# Minibinder variants against a CENP-V/GFA domain-containing protein

Target, a CENP-V/GFA domain-containing protein from Gammaproteobacteria (possibly a single domain of it): MKGTCLCGAIEVTAPKHNEVSLCHCDMCRKWSSGPLHAVHCGPDVTFSGAEPKRYQSSQWAVRGFCAECGTNIYYHLLATDEYILSAGLFNEPDFKLSLEIFTDEKPAYYDLQPHSKKMTAQEVFDQYAPEE

Starting design, a 66-residue minibinder: QPRPTFRSAAERRRWKRREARRARREFKRVLREYRRLKAAGEDTLALFREAKEILKILVYTPDVNQ

A model of the two together, with the target as the first chain:
């Protein structure tokens, strides 16, 4: 699938996916002015035209954005080489919201989707980083 | 640093499993420090943010949870 930033300077090519997740954490809300609408695309992501500008927010992740128009492009998980792309880069009619994470950080002024799996920070820890 | 390269899908899966195990250990370390600072009434924002970034590795790397 192919997508672009707002000004068209960056074209993104990624494998086809149709599941969208929302991240309600404070960092994603600061970056996106709402939950990050995310498509997990894995390592096989390429950019053409302009290259996204990089902001490394921790030792774990880099956020990429268009230096010309400010469009948020990706969240790159460095440890496992996983690209998380902004869903709005694409016009895929079969995108489906399947997961919401950090729902305990969601502010009150917007609502959760009725049909997604929902996880607080503690629930993410319990499911993906169990003791032992 | 450049992204790692692999000779096979199996090599990439083994590498990804090792990195996810390292991330789980780091998450437990960060979470313990977060709880210690929170109990002491100290600022925890940076540690809580780091813990969440590590959790996203685990969320978005499902091969390592099986």
């Amino acid at each position: 699938m192919k997508g672009t930033c707002l000004c068209g300077a960056i074209e993104v090519t990624a494998p086809k996916h149709n599941e969208v997740s929302l991240c309600h954490c404070d960092m994603c809300r600061k970056w996106s002015s709402g939950p990050l609408h995310a498509v997990h695309c894995g390592p096989d992501v390429t950019f053409s035209g302009a290259e996204p500008k990089r902001y490394q927010s921790s030792q774990w992740a880099v956020r990429g954005f268009c230096a010309e128009c400010g469009t948020n492009i990706y969240y790159h998980l460095l440890a496992t080489d996983e690209y998380i792309l902004s869903a709005g880069l694409f016009n895929e009619p079969d995108f489906k919201l399947s997961l919401e994470i950090f729902t305990d950080e969601k502010p009150a002024y917007y609502d959760l989707q009725p049909h997604s799996k929902k996880m607080t920070a503690q629930e993410v820890f319990d499911q993906y980083a169990p003791e032992e | 640093q450049p992204r790692p390269t692999f000779r096979s899908a199996a090599e990439r899966r083994r590498w990804k499993r090792r990195e996810a195990r390292r991330a789980r250990r780091e998450f437990k370390r960060v979470l313990r420090e977060y709880r210690r600072l929170k109990a002491a009434g100290e600022d925890t924002l940076a540690l809580f943010r780091e813990a969440k970034e590590i959790l996203k590795i685990l969320v978005y790397t499902p091969d390592v949870n099986q």

The site combines a strand-rich surface carrying target Tyr75, Leu77 and Ile84 with neighbouring loops that present Trp60 and Phe102, and a helix bearing Phe125 and Tyr128. The target's Asp26, Asp81, Glu82 and Glu105 add negative charge. The binder has two helices, and the second supplies much of the interface.

All structures here are computed, and outcomes reflect predictions rather than measured affinities. Every mutation is in the binder, and each trial is built on and compared with the current lead, the best design so far.

## 1. Glu19Thr and Pro62Asp

Carrying Glu19Thr and Pro62Asp, the binder is predicted to interact more weakly with the target than the starting design does. Binder Glu19, in the first helix, rests against target Ala79, while Pro62 in the binder's tail only grazes target His40. The variant cannot be placed reliably, and these modest contacts do not explain the loss. The starting design remains the current lead.

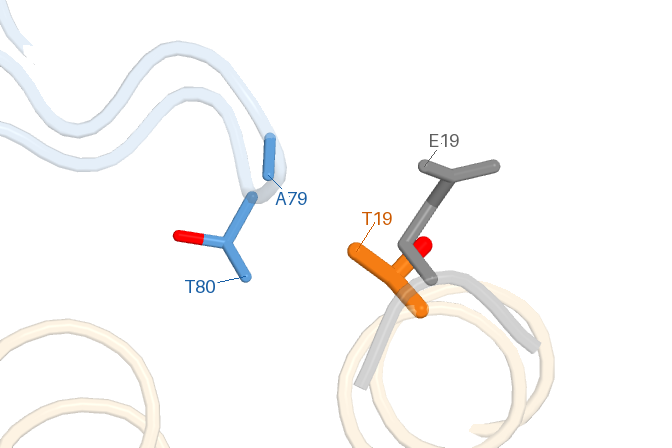
Glu19Thr near target Ala79 and Thr80, with the old side chain in gray, the new one in orange and target residues in blue. Throughout, dashed lines are the polar contacts of just the one model drawn; some don't hold up in repeat predictions, and the text doesn't count them.

## 2. Asn65Gln

Computationally, the binder carrying Asn65Gln binds comparably to the current lead. The longer amide turns a glancing contact between the binder's tail and target Tyr128 into real packing, but binder Arg24 loses its contact with target Ala129. The two effects may offset each other, and the mutation is not kept.

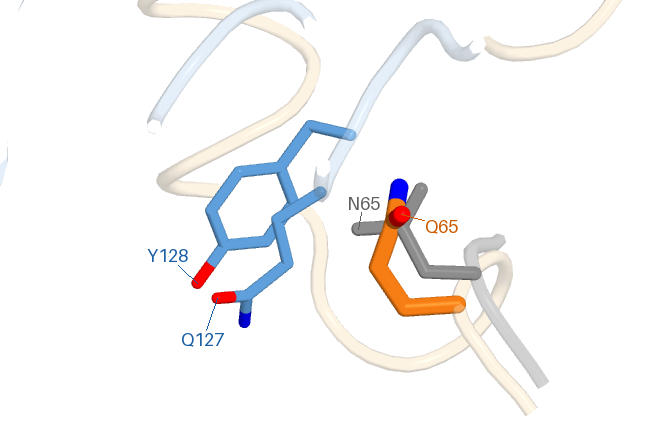
Asn65Gln beside target Gln127 and Tyr128.

## 3. Glu50Leu, Glu53His and Lys56Gly

When Glu50Leu, Glu53His and Lys56Gly are introduced, the modelled complex is far weaker. All three sit in the second helix. Binder Glu50 hydrogen-bonds to target Gln59 and Trp60, binder Glu53 to target Ser57, Ser58 and Tyr75, and binder Lys56 lies against target Tyr75 and Phe102.

No dependable binding geometry emerges. The mutations probably disrupt this polar network, and glycine may also loosen the helix. None is retained.

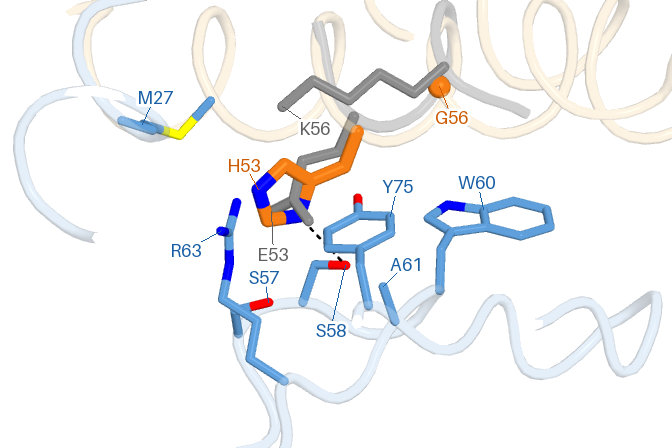
Glu53His and Lys56Gly among target residues including Ser57, Ser58, Arg63 and Tyr75.

## 4. Glu19Asp and Leu58Met

Swapping in Glu19Asp and Leu58Met is expected to leave a weaker binder, so the lead is unchanged. Aspartate shortens the side chain that reaches target Ala79 and is less suited to helices. Methionine puts a more flexible chain where binder Leu58 meets target Tyr128. Either could be costly, but the new contacts are too uncertain to tell.

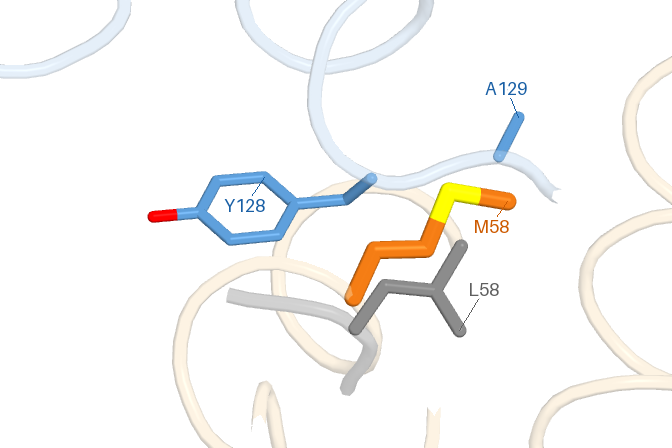
Leu58Met next to target Tyr128 and Ala129.

## 5. Glu19Asp and Arg49Ile

Should Glu19Asp and Arg49Ile be adopted, the target is predicted to be held far more weakly. Binder Arg49, in the second helix, forms a salt bridge with target Asp26 and leans on target Met27. The variant has no trustworthy placement, but isoleucine cannot make that bridge. Since Glu19Asp also appears in the milder loss of trial 4, removing this polar partner plausibly adds to the damage. Both mutations are dropped.

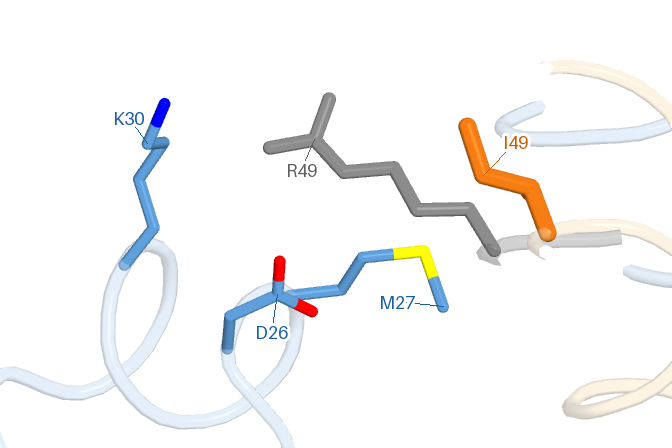
Arg49Ile facing target Asp26, Met27 and Lys30.

## 6. Glu50Val and Leu55Trp

With Glu50Val and Leu55Trp, the binder forms a weaker predicted interaction than the current lead, which stays in place. Valine cannot reproduce the hydrogen bonds from binder Glu50 to target Gln59 and Trp60. Binder Leu55 nestles against target Phe102, Val124 and Phe125, where tryptophan may be too bulky. Both explanations rest on the lead's structure, because the variant's is uncertain.

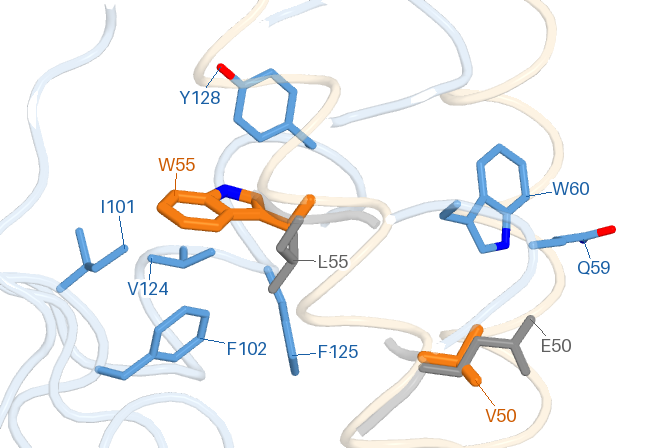
Leu55Trp and Glu50Val with target residues including Gln59, Trp60, Phe102 and Phe125.

## 7. Arg3Ala, Phe27His and Leu55Pro

In the computation, the binder carrying Arg3Ala, Phe27His and Leu55Pro binds far less favorably than the current lead. Binder Arg3, in the opening loop, pairs with target Asp81 and hydrogen-bonds to the backbone of target Pro43, neither of which an alanine side chain can do. Binder Phe27 and Leu55 both cover target Phe125. Histidine is more polar than phenylalanine, and proline likely distorts the second helix. The variant finds no convincing orientation and is set aside.

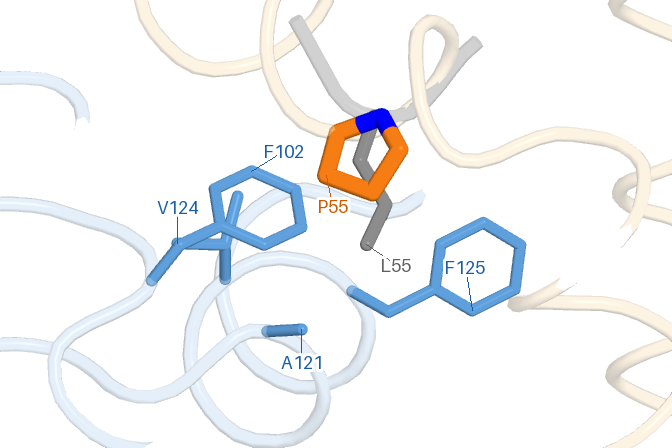
Leu55Pro opposite target Phe102, Ala121, Val124 and Phe125.

## 8. Ala23Gly, Lys52Arg and Lys56Arg

Once Ala23Gly, Lys52Arg and Lys56Arg are introduced, the predicted complex is weaker, and the lead stands. Binder Ala23 has no consistent target contact, though glycine could destabilize the first helix. Binder Lys52 bridges target Asp26 and Glu105, while binder Lys56 sits near the like charge of target Arg63. Arginine keeps the charge, but its broader tip may fit these spaces poorly. There is no reliable model of the variant to check this against.

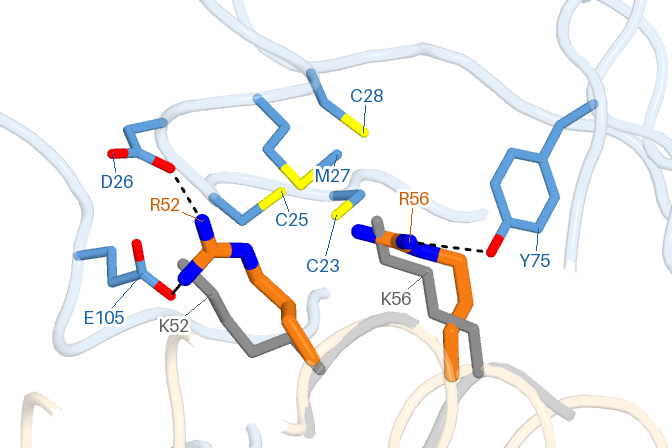
Lys56Arg and Lys52Arg near target residues including Asp26, Met27, Tyr75 and Glu105.

## 9. Phe27Leu and Arg49His

Swapping in Phe27Leu and Arg49His is predicted to give a stronger binder, and this variant becomes the current lead. Binder Leu27 keeps the contact with target Phe125 but gives up target Ala129. Binder His49 replaces the salt bridge to target Asp26 with a hydrogen bond and still meets target Met27. Binder Arg24 also gains a hydrogen bond to the backbone of target Tyr128.

The smaller leucine may let the first helix settle differently while histidine preserves a polar contact, but their effects cannot be separated.

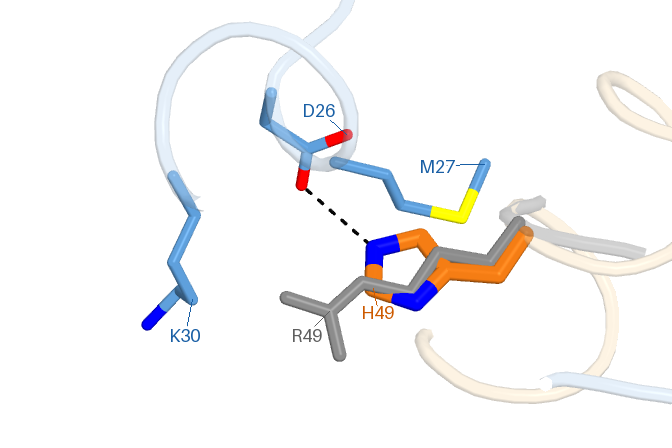
Arg49His alongside target Asp26, Met27 and Lys30.

## 10. Lys28Arg, Phe48Ser and His49Arg

With Lys28Arg, Phe48Ser and His49Arg in place, the target is expected to be held more tightly. Binder Arg49 recovers its salt bridge with target Asp26, while binder Lys52 loses its own. Binder Arg28 only brushes the target's tail, and binder Ser48 has no lasting contact where phenylalanine skimmed target Glu105.

Elsewhere, binder Arg12 gains a hydrogen bond to the backbone of target Asp81 and a salt bridge with target Glu82, and binder Glu53 meets target Trp60. The benefit may therefore be spread across the interface. All three mutations carry forward.

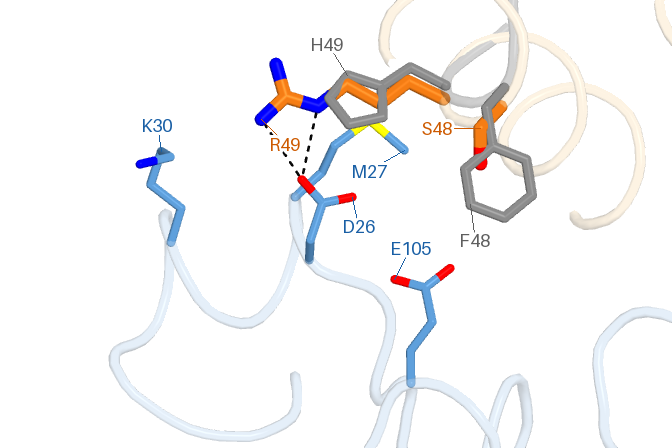
His49Arg and Phe48Ser with target Asp26, Met27, Lys30 and Glu105.

## 11. Arg3Pro, Lys16Ser and Leu31Pro

Carrying Arg3Pro, Lys16Ser and Leu31Pro, the binder has a far weaker computed interaction than the current lead. The first two remove the charges that pair with target Asp81 and Glu82. The third replaces a leucine touching target Phe125 with a proline that probably disturbs the first helix. How this variant would sit is unclear, and it is discarded.

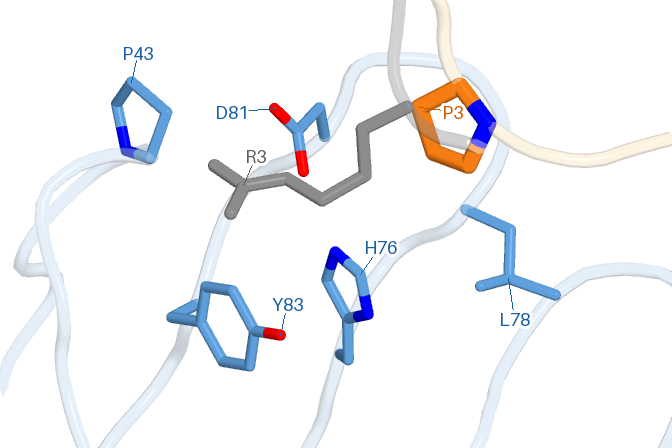
Arg3Pro, with the variant laid onto the earlier design's pose, near target residues including Pro43, Asp81 and Tyr83.

## 12. Leu55Ala

Computationally, the binder carrying Leu55Ala binds more favorably than the current lead and replaces it. Alanine keeps target Phe125 but no longer reaches target Phe102 or Val124. In the first helix, binder Arg24 now lies against target Tyr128, binder Leu27 meets target Ala129, and binder Arg28 hydrogen-bonds to the backbone of target Pro130. Binder Arg12 and Thr61 lose hydrogen bonds to target Asp81 and Thr80, respectively.

Here the gain belongs to a single mutation. A small, helix-friendly side chain may let the target's last helix and tail approach more closely, which also fits the losses with tryptophan and proline at this position.

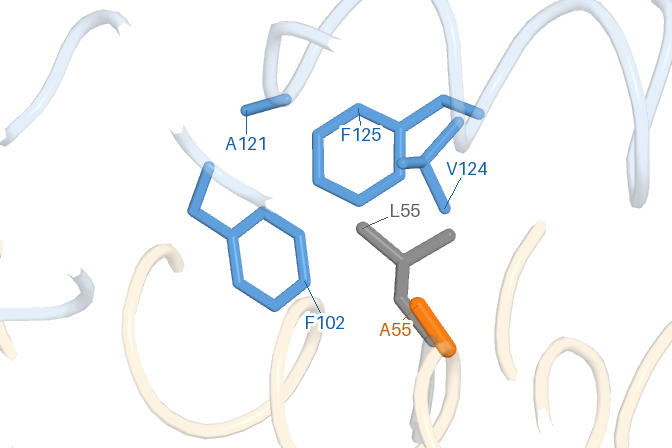
Leu55Ala facing target Phe102, Ala121, Val124 and Phe125.

## 13. Glu19Leu, Glu50Arg and Ala51Leu

When Glu19Leu, Glu50Arg and Ala51Leu are introduced, the complex is predicted to be far weaker. Binder Leu19 touches target Thr80 as well as Ala79, and binder Leu51 meets target Phe125 as alanine did. Binder Arg50, however, loses the hydrogen bonds to target Gln59 and Trp60. Those from binder Glu53 to target Ser57 and from binder Tyr60 to target Ser21 also disappear. These losses seem to outweigh a restored salt bridge from binder Lys52 to target Asp26. The lead is unchanged.

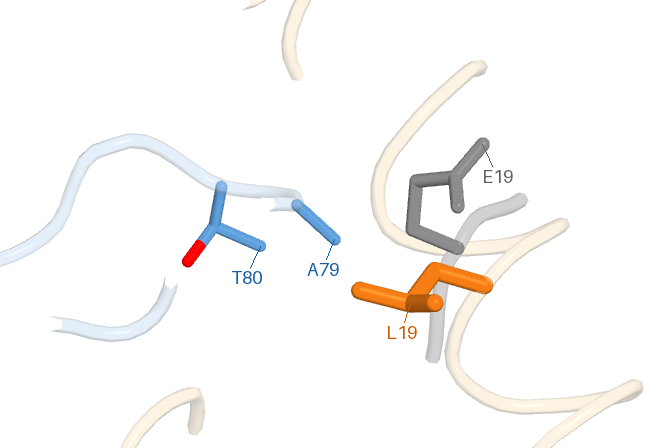
Glu19Leu beside target Ala79 and Thr80.

## 14. Glu19Gln, Ser48Phe and Leu58Phe

Swapping in Glu19Gln, Ser48Phe and Leu58Phe yields a stronger binder in the prediction, and all three are kept. Binder Gln19 stays against target Ala79, shedding a negative charge in the region of target Asp81 and Glu82. Binder Phe58 offers target Tyr128 an aromatic partner, and binder Phe48 now packs against target Glu105, Ala121 and Phe125.

Phe48 made little contact before its removal in trial 10, so its value may depend on intervening changes such as Leu55Ala. No mutation here can be credited alone.

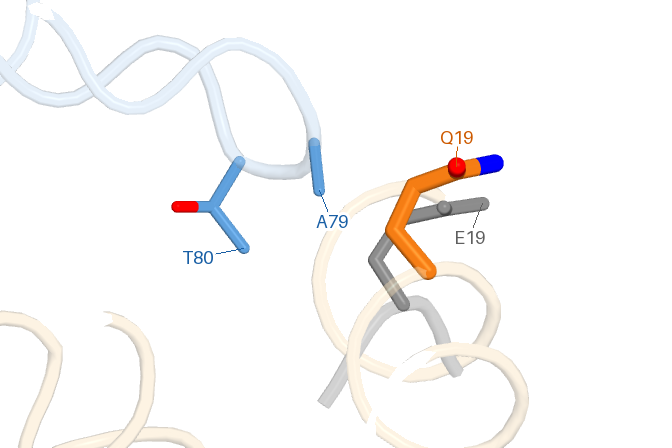
Glu19Gln beside target Ala79 and Thr80.

## 15. Arg3Ser, Gln19Ile and Arg28Ala

Should Arg3Ser, Gln19Ile and Arg28Ala be adopted, the modelled hold on the target is weaker. Binder Ser3 hydrogen-bonds to target Asp81 but lacks arginine's salt bridge and its reach to target Pro43, His76 and Tyr83. Binder Ala28 gives up the backbone hydrogen bond to target Pro130 and a salt bridge with target Glu132. Binder Ile19 still touches target Ala79, so the missing arginines are the likelier cause. The variant is not kept.

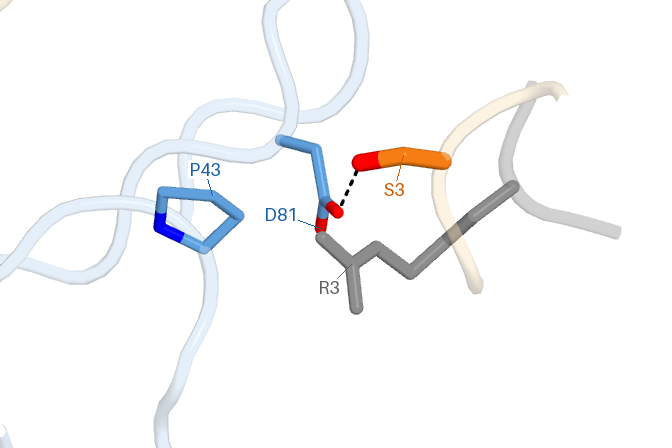
Arg3Ser near target Pro43 and Asp81, with the old binder laid onto the new pose.

## 16. Ile54Trp, Phe58Lys and Thr61Arg

Carrying Ile54Trp, Phe58Lys and Thr61Arg, the binder is predicted to interact far more weakly than the current lead, which is retained. Binder Trp54 and Lys58 still meet target Trp60 and Tyr128, respectively. Binder Arg61 trades a hydrogen bond to target Thr80 for a salt bridge with target Glu82, and binder Arg24 loses its bond to the backbone of target Tyr128. Extra bulk and charge may suit these aromatic surfaces poorly, although the contacts alone do not explain so large a drop.

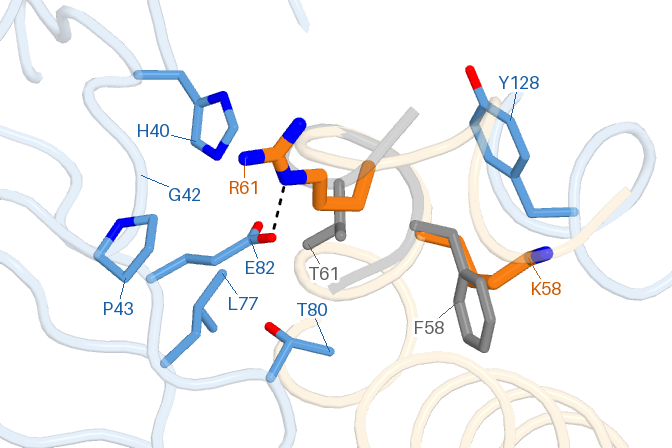
Thr61Arg and Phe58Lys with target residues including His40, Thr80, Glu82 and Tyr128.

## The best design

The variant from trial 14 ranks highest, with far better predicted binding than the start. It differs by Glu19Gln, Phe27Leu, Lys28Arg, Leu55Ala and Leu58Phe, and its interface is modelled with confidence.

Final sequence: QPRPTFRSAAERRRWKRRQARRARRELRRVLREYRRLKAAGEDTLALFREAKEIAKIFVYTPDVNQ

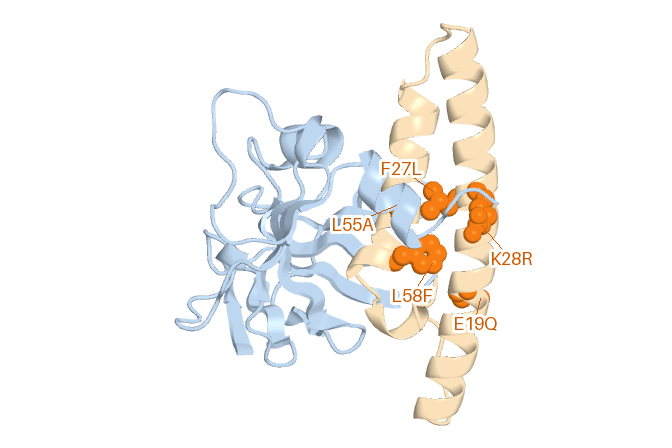
The whole final complex, with the target in pale blue, the binder in pale orange and side chains that differ from the start as orange spheres.

## What this target wants from a binder

The predictions favor a second helix that combines polar and hydrophobic contacts. Binder Glu50 and Glu53 hydrogen-bond to the target's Ser57 to Trp60 stretch and Tyr75. Binder Lys52 pairs with target Asp26 and Glu105, and binder position 49 suits a polar partner for that aspartate, either arginine or histidine.

Around target Phe125, fit appears to matter more than bulk. Alanine at binder position 55 is the only improvement isolated by a single mutation, and binder Leu31, Phe48 and Ala51 share that patch. Binder Phe58 and Val59 cover target Tyr128, binder Ile54 and Ile57 cover target Trp60, and binder Tyr60 lies against target His40, Leu77 and Ile84. At the edges, the models favor long, positive side chains, with binder Arg3, Lys16 and Arg28 reaching target Asp81, Glu82 and Glu132.

The predictions disfavor proline or glycine within the helices, replacing binder Glu50 or Arg3, enlarging binder positions 51, 54 or 55, and placing lysine at binder position 58. These cautions come from combined mutations, so each is an inference.